The target was a TIGR03668 family PPOX class F420-dependent oxidoreductase from Nitrospinota bacterium.

Target sequence: MTAPLLPDDAWRFVTRARVARLATASRDAAPHVVPVVFAVVDGKIYVPVDGKQKKDIERLKRLDNIRENAQVSFLVDHYEDDWAKLGFVLIFGSATIIHAEADAAAYEKAAELLREKYAQYRGPITLHAWMIEITLHRAASWGAMGEEEPQK

Starting binder sequence: DEELHRAYLRALFRAPDAAEFVAVLKEVVEKQGPEFARAFGERLFAILKRGDDQGDDNAEYIIRLARDAYDEFPPEFREAFEAFLRSR

Folding the sequences together gives this model.
């Protein structure tokens, strides 16, 4: 058995977040970082690949990087002026590109959660058959995980 | 066997180059036989056709691997790939 990567409150901090930063690198370690939407399923992170755009050089770079170098990092953070409430979770993992037919069980769970989490996937945007799957290897958290005090 | 088809699809879709792509096709023939290989090839290229029709960059990447590997394709996969190319 392995120790849990993150305490429960850090996991909730991640799953509540609607945008994260995904960092990838080429074989030569050229860095690339972009904002992403995502879902967490069974301790893995799923990042959709939007399918309707013809060419988007930033989207292509991310996929090219993952094919060349599976190492990724994934950052969720919260900033506000009350610095007692700052926090982040930084996740280190490896990425693969999965397909709805080849990886049907994982894909369908992720797709269901993505449609639940993001209204765009329930209406105007069709989820692409390909998706990025991130297996987590290490994680660090810092600061407040955003839990509010119970209310009466 | 649906799980076996999915396992080979995963291996092909994650192949890093044309040499690994064709190595998987050869393993399919060697381990599973020609009838299975032909059925698998039909499924593989139907998936790639749907992606290609949608302008899917990852499907285009895998199609390029297949084209680069074509000279080394097992016979069981050649007809299906040629039919796919004609349909584009």
């Amino acid at each position: 058995m392995t120790a849990p990567l993150l305490p429960d409150d850090a996991w909730r901090f991640v799953t509540r977040a609607r945008v994260a930063r995904l960092a990838t690198a080429s074989r030569d370690a050229a860095p690339h970082v972009v904002p992403v939407v995502f879902a967490v399923v069974d301790g893995k992170i799923y990042v959709p690949v939007d399918g309707k755009q013809k060419k988007d050089i930033e989207r292509l770079k991310r996929l090219d990087n993952i094919r060349e170098n599976a190492q990724v990092s994934f950052l969720v953070d919260h900033y506000e002026d009350d610095w007692a409430k700052l926090g982040f979770v930084l996740i280190f993992g490896s990425a693969t590109i999965i397909h709805a037919e080849a990886d049907a069980a994982a894909y369908e769970k992720a797709a269901e959660l993505l449609r639940e989490k993001y209204a765009q996937y329930r209406g105007p945007i069709t989820l692409h058959a390909w998706m990025i799957e991130i297996t987590l290897h290490r994680a660090a958290s810092w600061g407040a995980m955003g839990e509010e005090e119970p209310q009466k | 066997d649906e799980e076996l088809h999915r396992a080979y699809l995963r291996a092909l879709f994650r192949a890093p180059d044309a040499a690994e792509f064709v190595a998987v096709l050869k393993e399919v023939v060697e381990k599973q036989g020609p009838e299975f290989a032909r059925a698998f090839g039909e499924r593989l290229f139907a998936i790639l056709k749907r992606g290609d029709d949608q302008g899917d960059d990852n499907a285009e990447y895998i199609i390029r691997l297949a084209r680069d590997a074509y000279d080394e394709f097992p016979p069981e996969f050649r007809e299906a790939f040629e039919a796919f190319l004609r349909s584009r």

All structures and binding outcomes described here were predicted by computation, not measured.

Mutant 1 introduced Phe13Ile, Arg43Tyr and Arg50His into the starting binder, the initial template. Phe13 had rested against target His99, Ala102 and Trp130, and both arginines had formed salt bridges with target Glu101. With these mutations applied, binding was predicted to weaken sharply. No reliable complex emerged. Loss of the aromatic contact, the charge pairs or both may have been responsible.

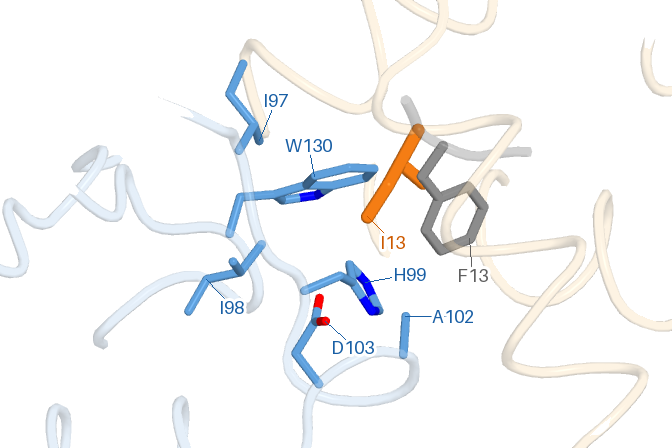
Phe13Ile near target His99, Ala102 and Trp130, with the old side chain gray, the new one orange and target residues blue. Here and below, any dashes link polar atoms that lie close in one sampled model; the discussion ignores those that don't recur across predictions.

Mutant 2 carried Tyr61Leu in helix 4, where the tyrosine had lain against target Arg67. It was likely a far better binder than the template, and replaced it. Leu61 met target Leu60, Leu63 and Asp64, and the binder shifted, giving up some contact with target Ala102. Binder Phe13 and Ala15 gained backbone hydrogen bonds to Arg67, and Arg14 bonded to target Thr96. The smaller aliphatic side chain probably suited the target's leucines and allowed this new seating.

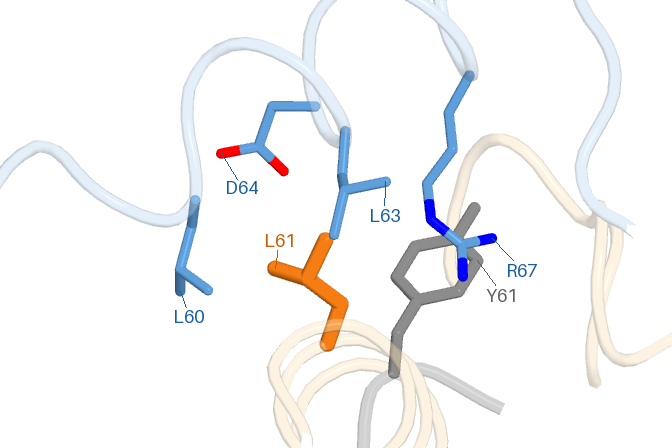
Tyr61Leu beside target Leu60, Leu63, Asp64 and Arg67.

Mutant 3 combined Arg6Val, Arg14Tyr, Ile47Gln and Gln54Ser. Arg6 had touched target Ala102, and Arg14 had bonded to Thr96, the Ile97 backbone and Asp103. Ile47 had contacted target His99, Glu101 and Trp130, and Gln54 had met His128. The binding outlook was strongly negative in the prediction. The binder could not be placed with certainty, and the individual effects were inseparable.

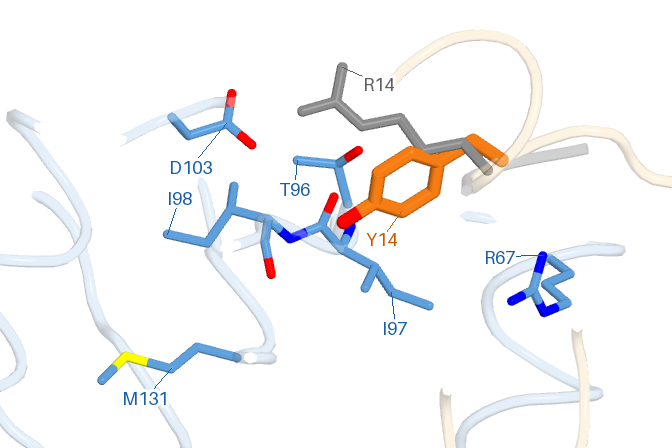
Arg14Tyr laid onto the earlier design's pose, near target Thr96, Ile97 and Asp103.

Mutant 4 carried Ala7Glu at a helix 1 position with no steady target contact. On this substitution, binding was expected to persist essentially unchanged, and the template was retained. Glu7 likewise made no lasting contact, which probably explained the indifference to its charge, although binder Asp57 lost some contact with target Arg59.

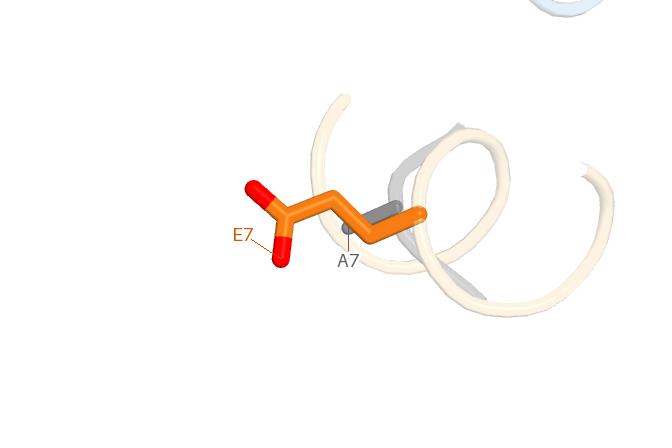
Ala7Glu, with no target residue close enough to be drawn.

Mutant 5 introduced Leu61Trp, where the leucine had sat against target Leu60, Leu63 and Asp64. It was likely a far poorer binder than the template. Trp61 leaned on target Arg67, as tyrosine had, and the helix 1 contacts with Ala102 returned. The hydrogen bonds from binder Phe13 to Arg67 and from Arg14 to Thr96 and Ile97 disappeared. A bulky aromatic ring here apparently prevented the seating that leucine allowed.

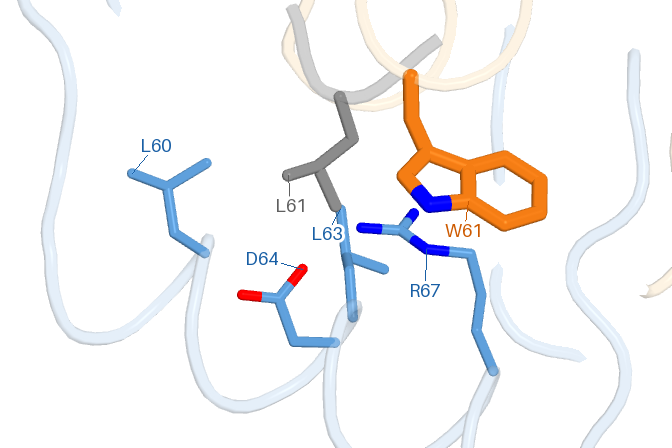
Leu61Trp beside target Leu60, Leu63, Asp64 and Arg67.

Mutant 6 combined Ala18Arg, Gln54Ser, Glu60Arg and Leu61Arg. Ala18 had no stable partner, Gln54 had touched target His128, Glu60 had paired with target Arg59 and touched Leu60, and Leu61 had occupied the leucine patch. The predicted outlook for binding was strongly negative. No dependable arrangement was found. Positive charge near target Arg59, Arg67 and the leucines may have been unfavorable, but no mutation was isolated.

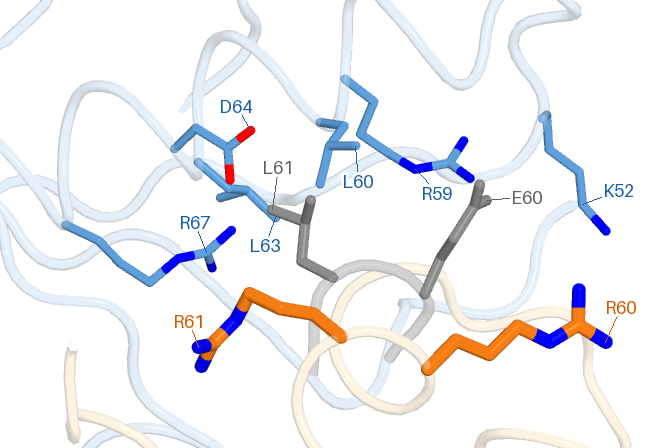
Leu61Arg and Glu60Arg near target Arg59, Leu60, Leu63 and Arg67.

Mutant 7 combined Phe13Thr, Glu60Gln and Arg64His. Phe13 had lain against target His99 and Trp130, with its backbone bonded to Arg67. Glu60 had paired with target Arg59, while Arg64 had no steady contact. Once these changes were made, modelled binding weakened greatly. The binder's position was unresolved. As in mutant 1, removal of the Phe13 ring was a plausible but unproven cause.

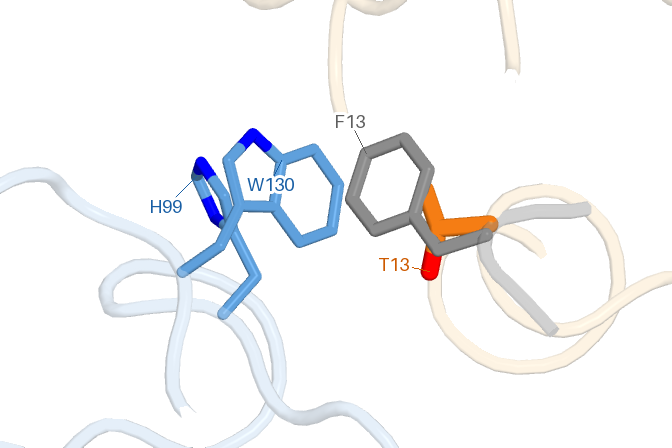
Phe13Thr beside target His99 and Trp130.

Mutant 8 carried Asp57Phe in helix 4. The aspartate had formed a salt bridge with target Arg59 and a backbone hydrogen bond with Asp50, and had touched Gly51 and Leu60. The mutant was likely a much weaker binder than the template. Phe57 contacted target Gly51, Gln53, Lys54, Asp56 and Leu60, but both polar links were gone, as was the backbone bond between binder Gly55 and target Lys52. The ring seemed a poor substitute for a small acid in these largely polar surroundings.

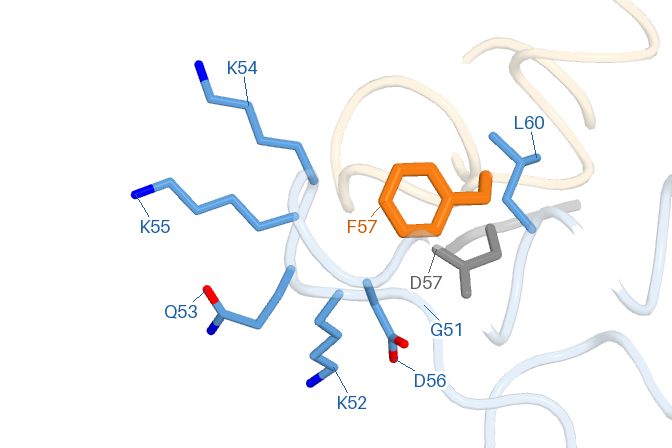
Asp57Phe among target Gly51, Gln53, Lys54, Asp56 and Leu60.

Mutant 9 combined Ile47Gln, Asp57Glu and Leu61Ala. Ile47 had contacted target His99, Glu101 and Trp130, Asp57 had paired with Arg59, and Leu61 had met Leu60, Leu63 and Asp64. The computed binding outlook was strongly negative. No trustworthy complex resulted. Reduced hydrophobic contact at positions 47 and 61 may have contributed, as may the longer acid at 57.

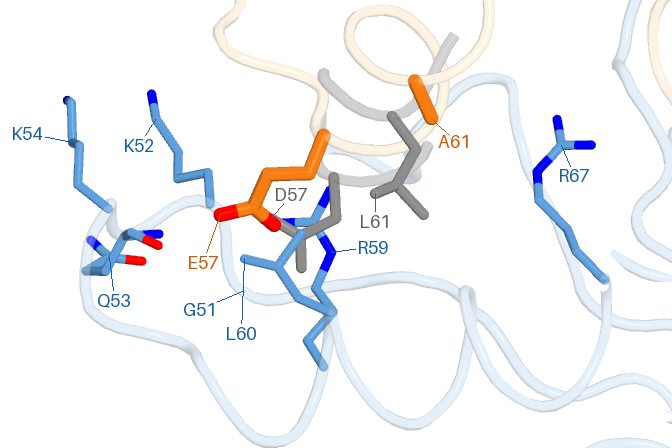
Asp57Glu and Leu61Ala near target Arg59, Leu60 and Arg67.

Mutant 10 introduced Arg14Asn and Gly55Asp. Arg14 had bonded to target Thr96, the Ile97 backbone and Asp103, and Gly55 to the backbone of target Lys52. With both applied, binding was predicted to strengthen, and this became the template. Asn14 kept the Ile97 bond and lay against Thr96 and Ile97, while Asp55 touched target Lys54. The binder shifted, and its Arg6 formed a salt bridge with Asp103, perhaps compensating for Arg14, although binder Arg43 lost its bridge to Glu101. Neither mutation could be credited alone.

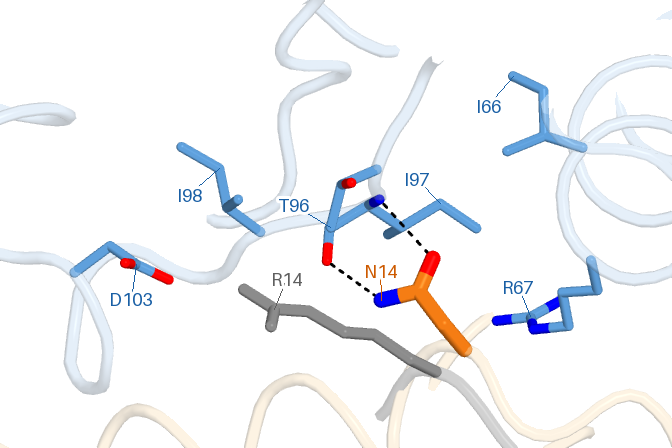
Arg14Asn near target Thr96, Ile97 and Asp103.

Mutant 11 combined Asp52Leu, Asn58Tyr and Glu60Arg. Asp52 had no steady contact, Asn58 had touched target Leu63 and Trp130 and bonded to Arg67, and Glu60 now paired with target Lys54. This was likely a better binder than the template, and was carried forward. Tyr58 lay against target Leu63, Arg67, Ile97 and Trp130, whereas Leu52 and Arg60 had no lasting partners. Fuller coverage of this mostly hydrophobic patch was a plausible reason, though not tested separately. Glu60Arg, also present in mutant 6, was evidently tolerated here.

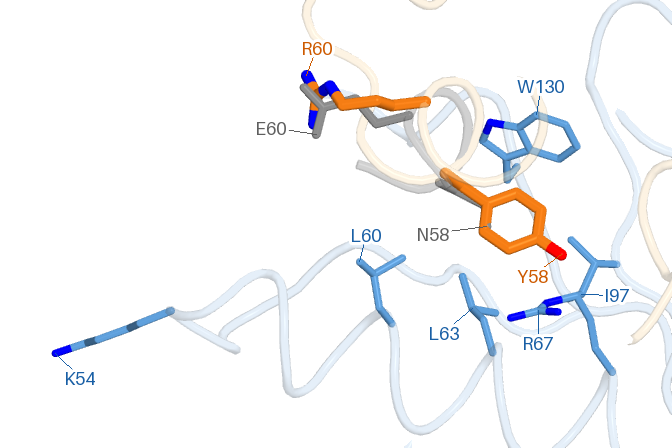
Asn58Tyr and Glu60Arg near target Lys54, Leu63, Arg67, Ile97 and Trp130.

Mutant 12 carried Pro16Tyr in the loop after helix 1, where proline had only grazed target Arg67 and Glu68. The outlook for binding was predicted to be negative. Tyr16 contacted target Arg27, Arg67 and Glu68, with a backbone hydrogen bond to Arg67. These added contacts did not explain the decline, but the loop may have benefited from proline's rigidity.

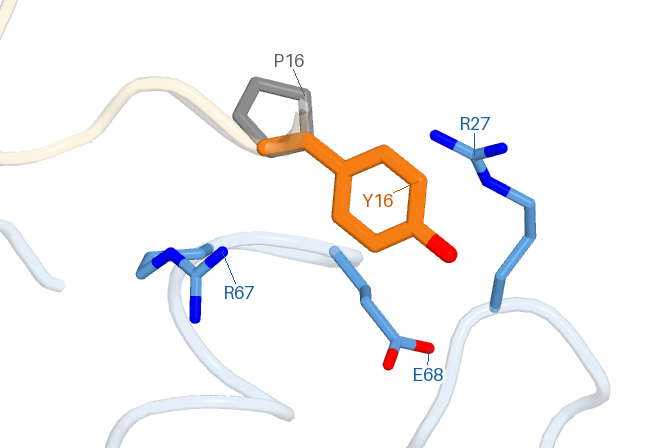
Pro16Tyr beside target Arg27, Arg67 and Glu68.

Mutant 13 carried Arg10Phe in helix 1, where the arginine had formed salt bridges with target Asp103 and Glu133. With this mutation, binding was expected to weaken considerably. Phe10 touched only target Thr96. Binder Arg6 also lost its bridge to Asp103, and binder Asp56 its bond to Trp130. An uncharged ring probably left the acidic patch without a suitable partner.

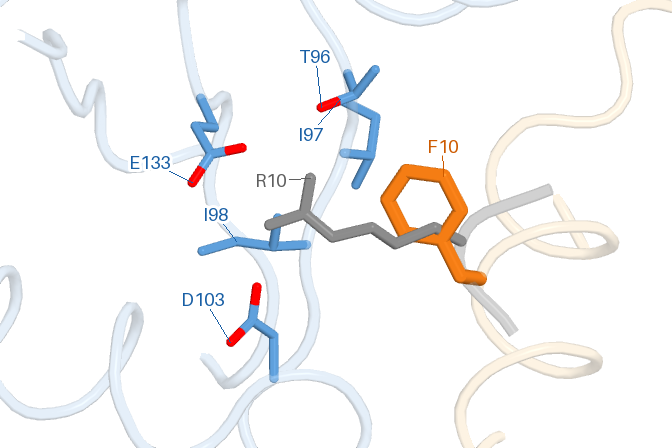
Arg10Phe near target Thr96, Asp103 and Glu133.

Mutant 14 combined Phe40Leu, Glu42Ser, Leu61Val and Phe73Leu. Of the original residues, only Leu61 had a steady contact, by then with target Arg67. The mutant was likely a better binder than the template, and succeeded it. Val61 merely brushed target Leu60, Asp64 and Arg67, and the other new residues stayed clear of the target. The contacts did not account for the gain, which might have reflected a smaller residue at 61 or adjustments within the binder.

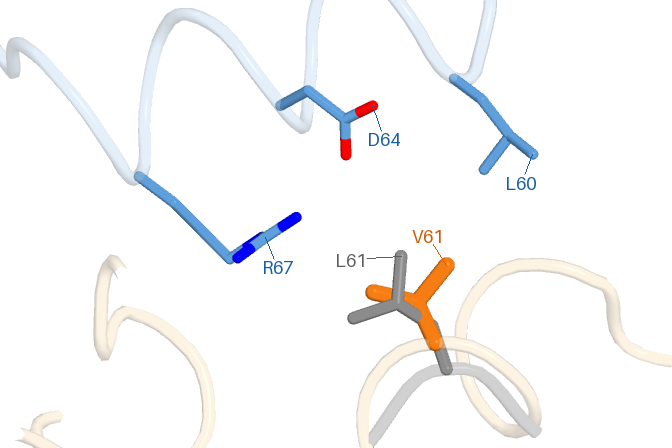
Leu61Val near target Leu60, Asp64 and Arg67.

Mutant 15 introduced Arg10Tyr, where the arginine had touched target Thr96 and paired with Asp103 and Glu133. The modelled binding outlook was negative. Tyr10 contacted target Thr96, Ile98 and Asp103 and hydrogen bonded to Asp103. That bond may have made the loss milder than with phenylalanine, but neither ring could replace the salt bridges.

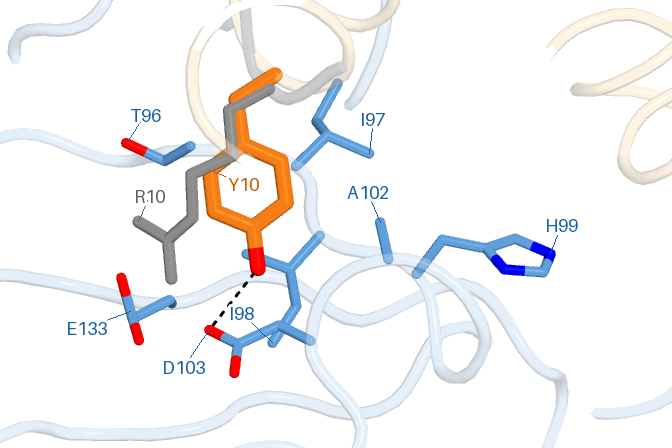
Arg10Tyr near target Thr96, Ile98, Asp103 and Glu133.

Mutant 16 combined Ala15Asn, Arg50Asn and Asp56Glu. The Ala15 backbone had bonded to target Arg67, Arg50 had paired with Glu101, and Asp56 had touched His128 and bonded to Trp130. When these were applied, predicted binding fell steeply. Asn15 and Glu56 preserved their predecessors' contacts, but Asn50 had no steady partner, and binder Tyr58 lost its hydrogen bond to Arg67. The missing Glu101 salt bridge was a reasonable suspect, although it was not isolated.

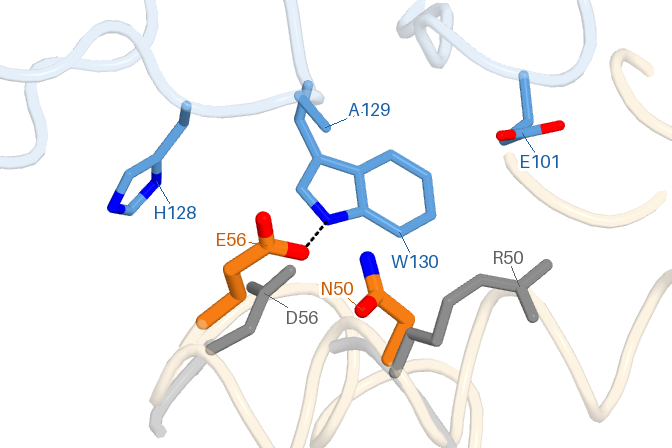
Asp56Glu and Arg50Asn near target Glu101, His128 and Trp130.

Mutant 17 carried Asp56Ser in the loop before helix 4, where the aspartate had touched target His128 and bonded to Trp130. It was likely a poorer binder than the template. Ser56 kept the Trp130 bond but no longer reached His128. Binder Asp57 lost its salt bridge to target Arg59, and Tyr58 its contact with target Leu60, suggesting that the aspartate helped to position its neighbors.

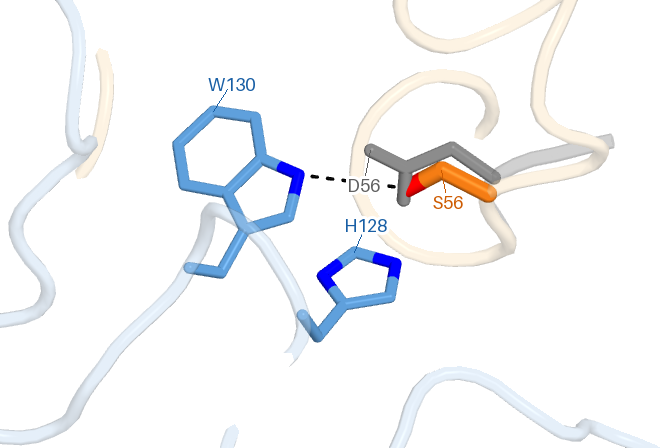
Asp56Ser beside target His128 and Trp130.

The best design was mutant 14, predicted to bind far better than the starting binder and in a well-defined arrangement. It carried Arg14Asn, Phe40Leu, Glu42Ser, Asp52Leu, Gly55Asp, Asn58Tyr, Glu60Arg, Tyr61Val and Phe73Leu.

Final binder sequence: DEELHRAYLRALFNAPDAAEFVAVLKEVVEKQGPEFARALGSRLFAILKRGLDQDDDYARVIIRLARDAYDELPPEFREAFEAFLRSR

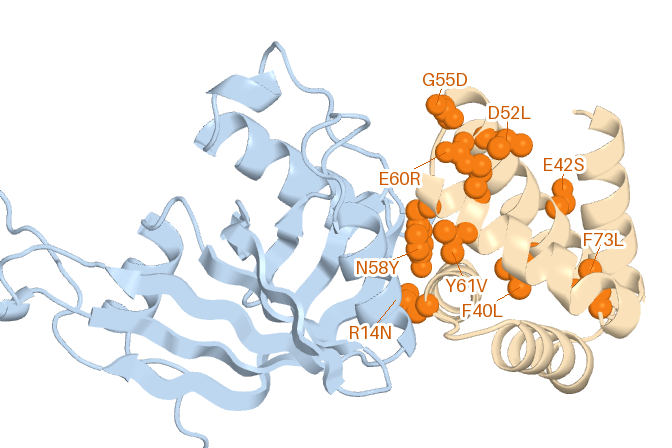
The final complex, with the target pale blue, the binder pale orange and side chains that differ from the start as orange spheres.

Overall, the predictions favored a binder with aromatic contacts around target Trp130, flanked by complementary charges. Binder Phe13 covered target His99 and Trp130, and Tyr58 spanned target Leu60, Leu63, Arg67, Ile97 and Trp130, with Ile47 nearby on His99 and Glu101. Asn14 bonded to the target's Ile97 backbone, and the backbone of binder residues 15 and 16 engaged Arg67. Binder arginines served the acidic residues: Arg6 and Arg10 at Asp103, Arg10 also at Glu133, and Arg43 and Arg50 at Glu101. On the other flank, binder Asp56 met target His128 and Trp130, and Asp57 paired with Arg59. Position 61 was best served by a modest aliphatic side chain, leucine or valine.

Single mutations argued against aromatic rings at binder positions 10, 16, 57 and 61, and against serine at 56. The case for Phe13, Asn14, Ile47, Arg43, Arg50 and Tyr58 rested on their contacts and on combined mutations, and was less certain. New contacts alone did not ensure better predicted binding, particularly when they came at the expense of salt bridges or backbone hydrogen bonds.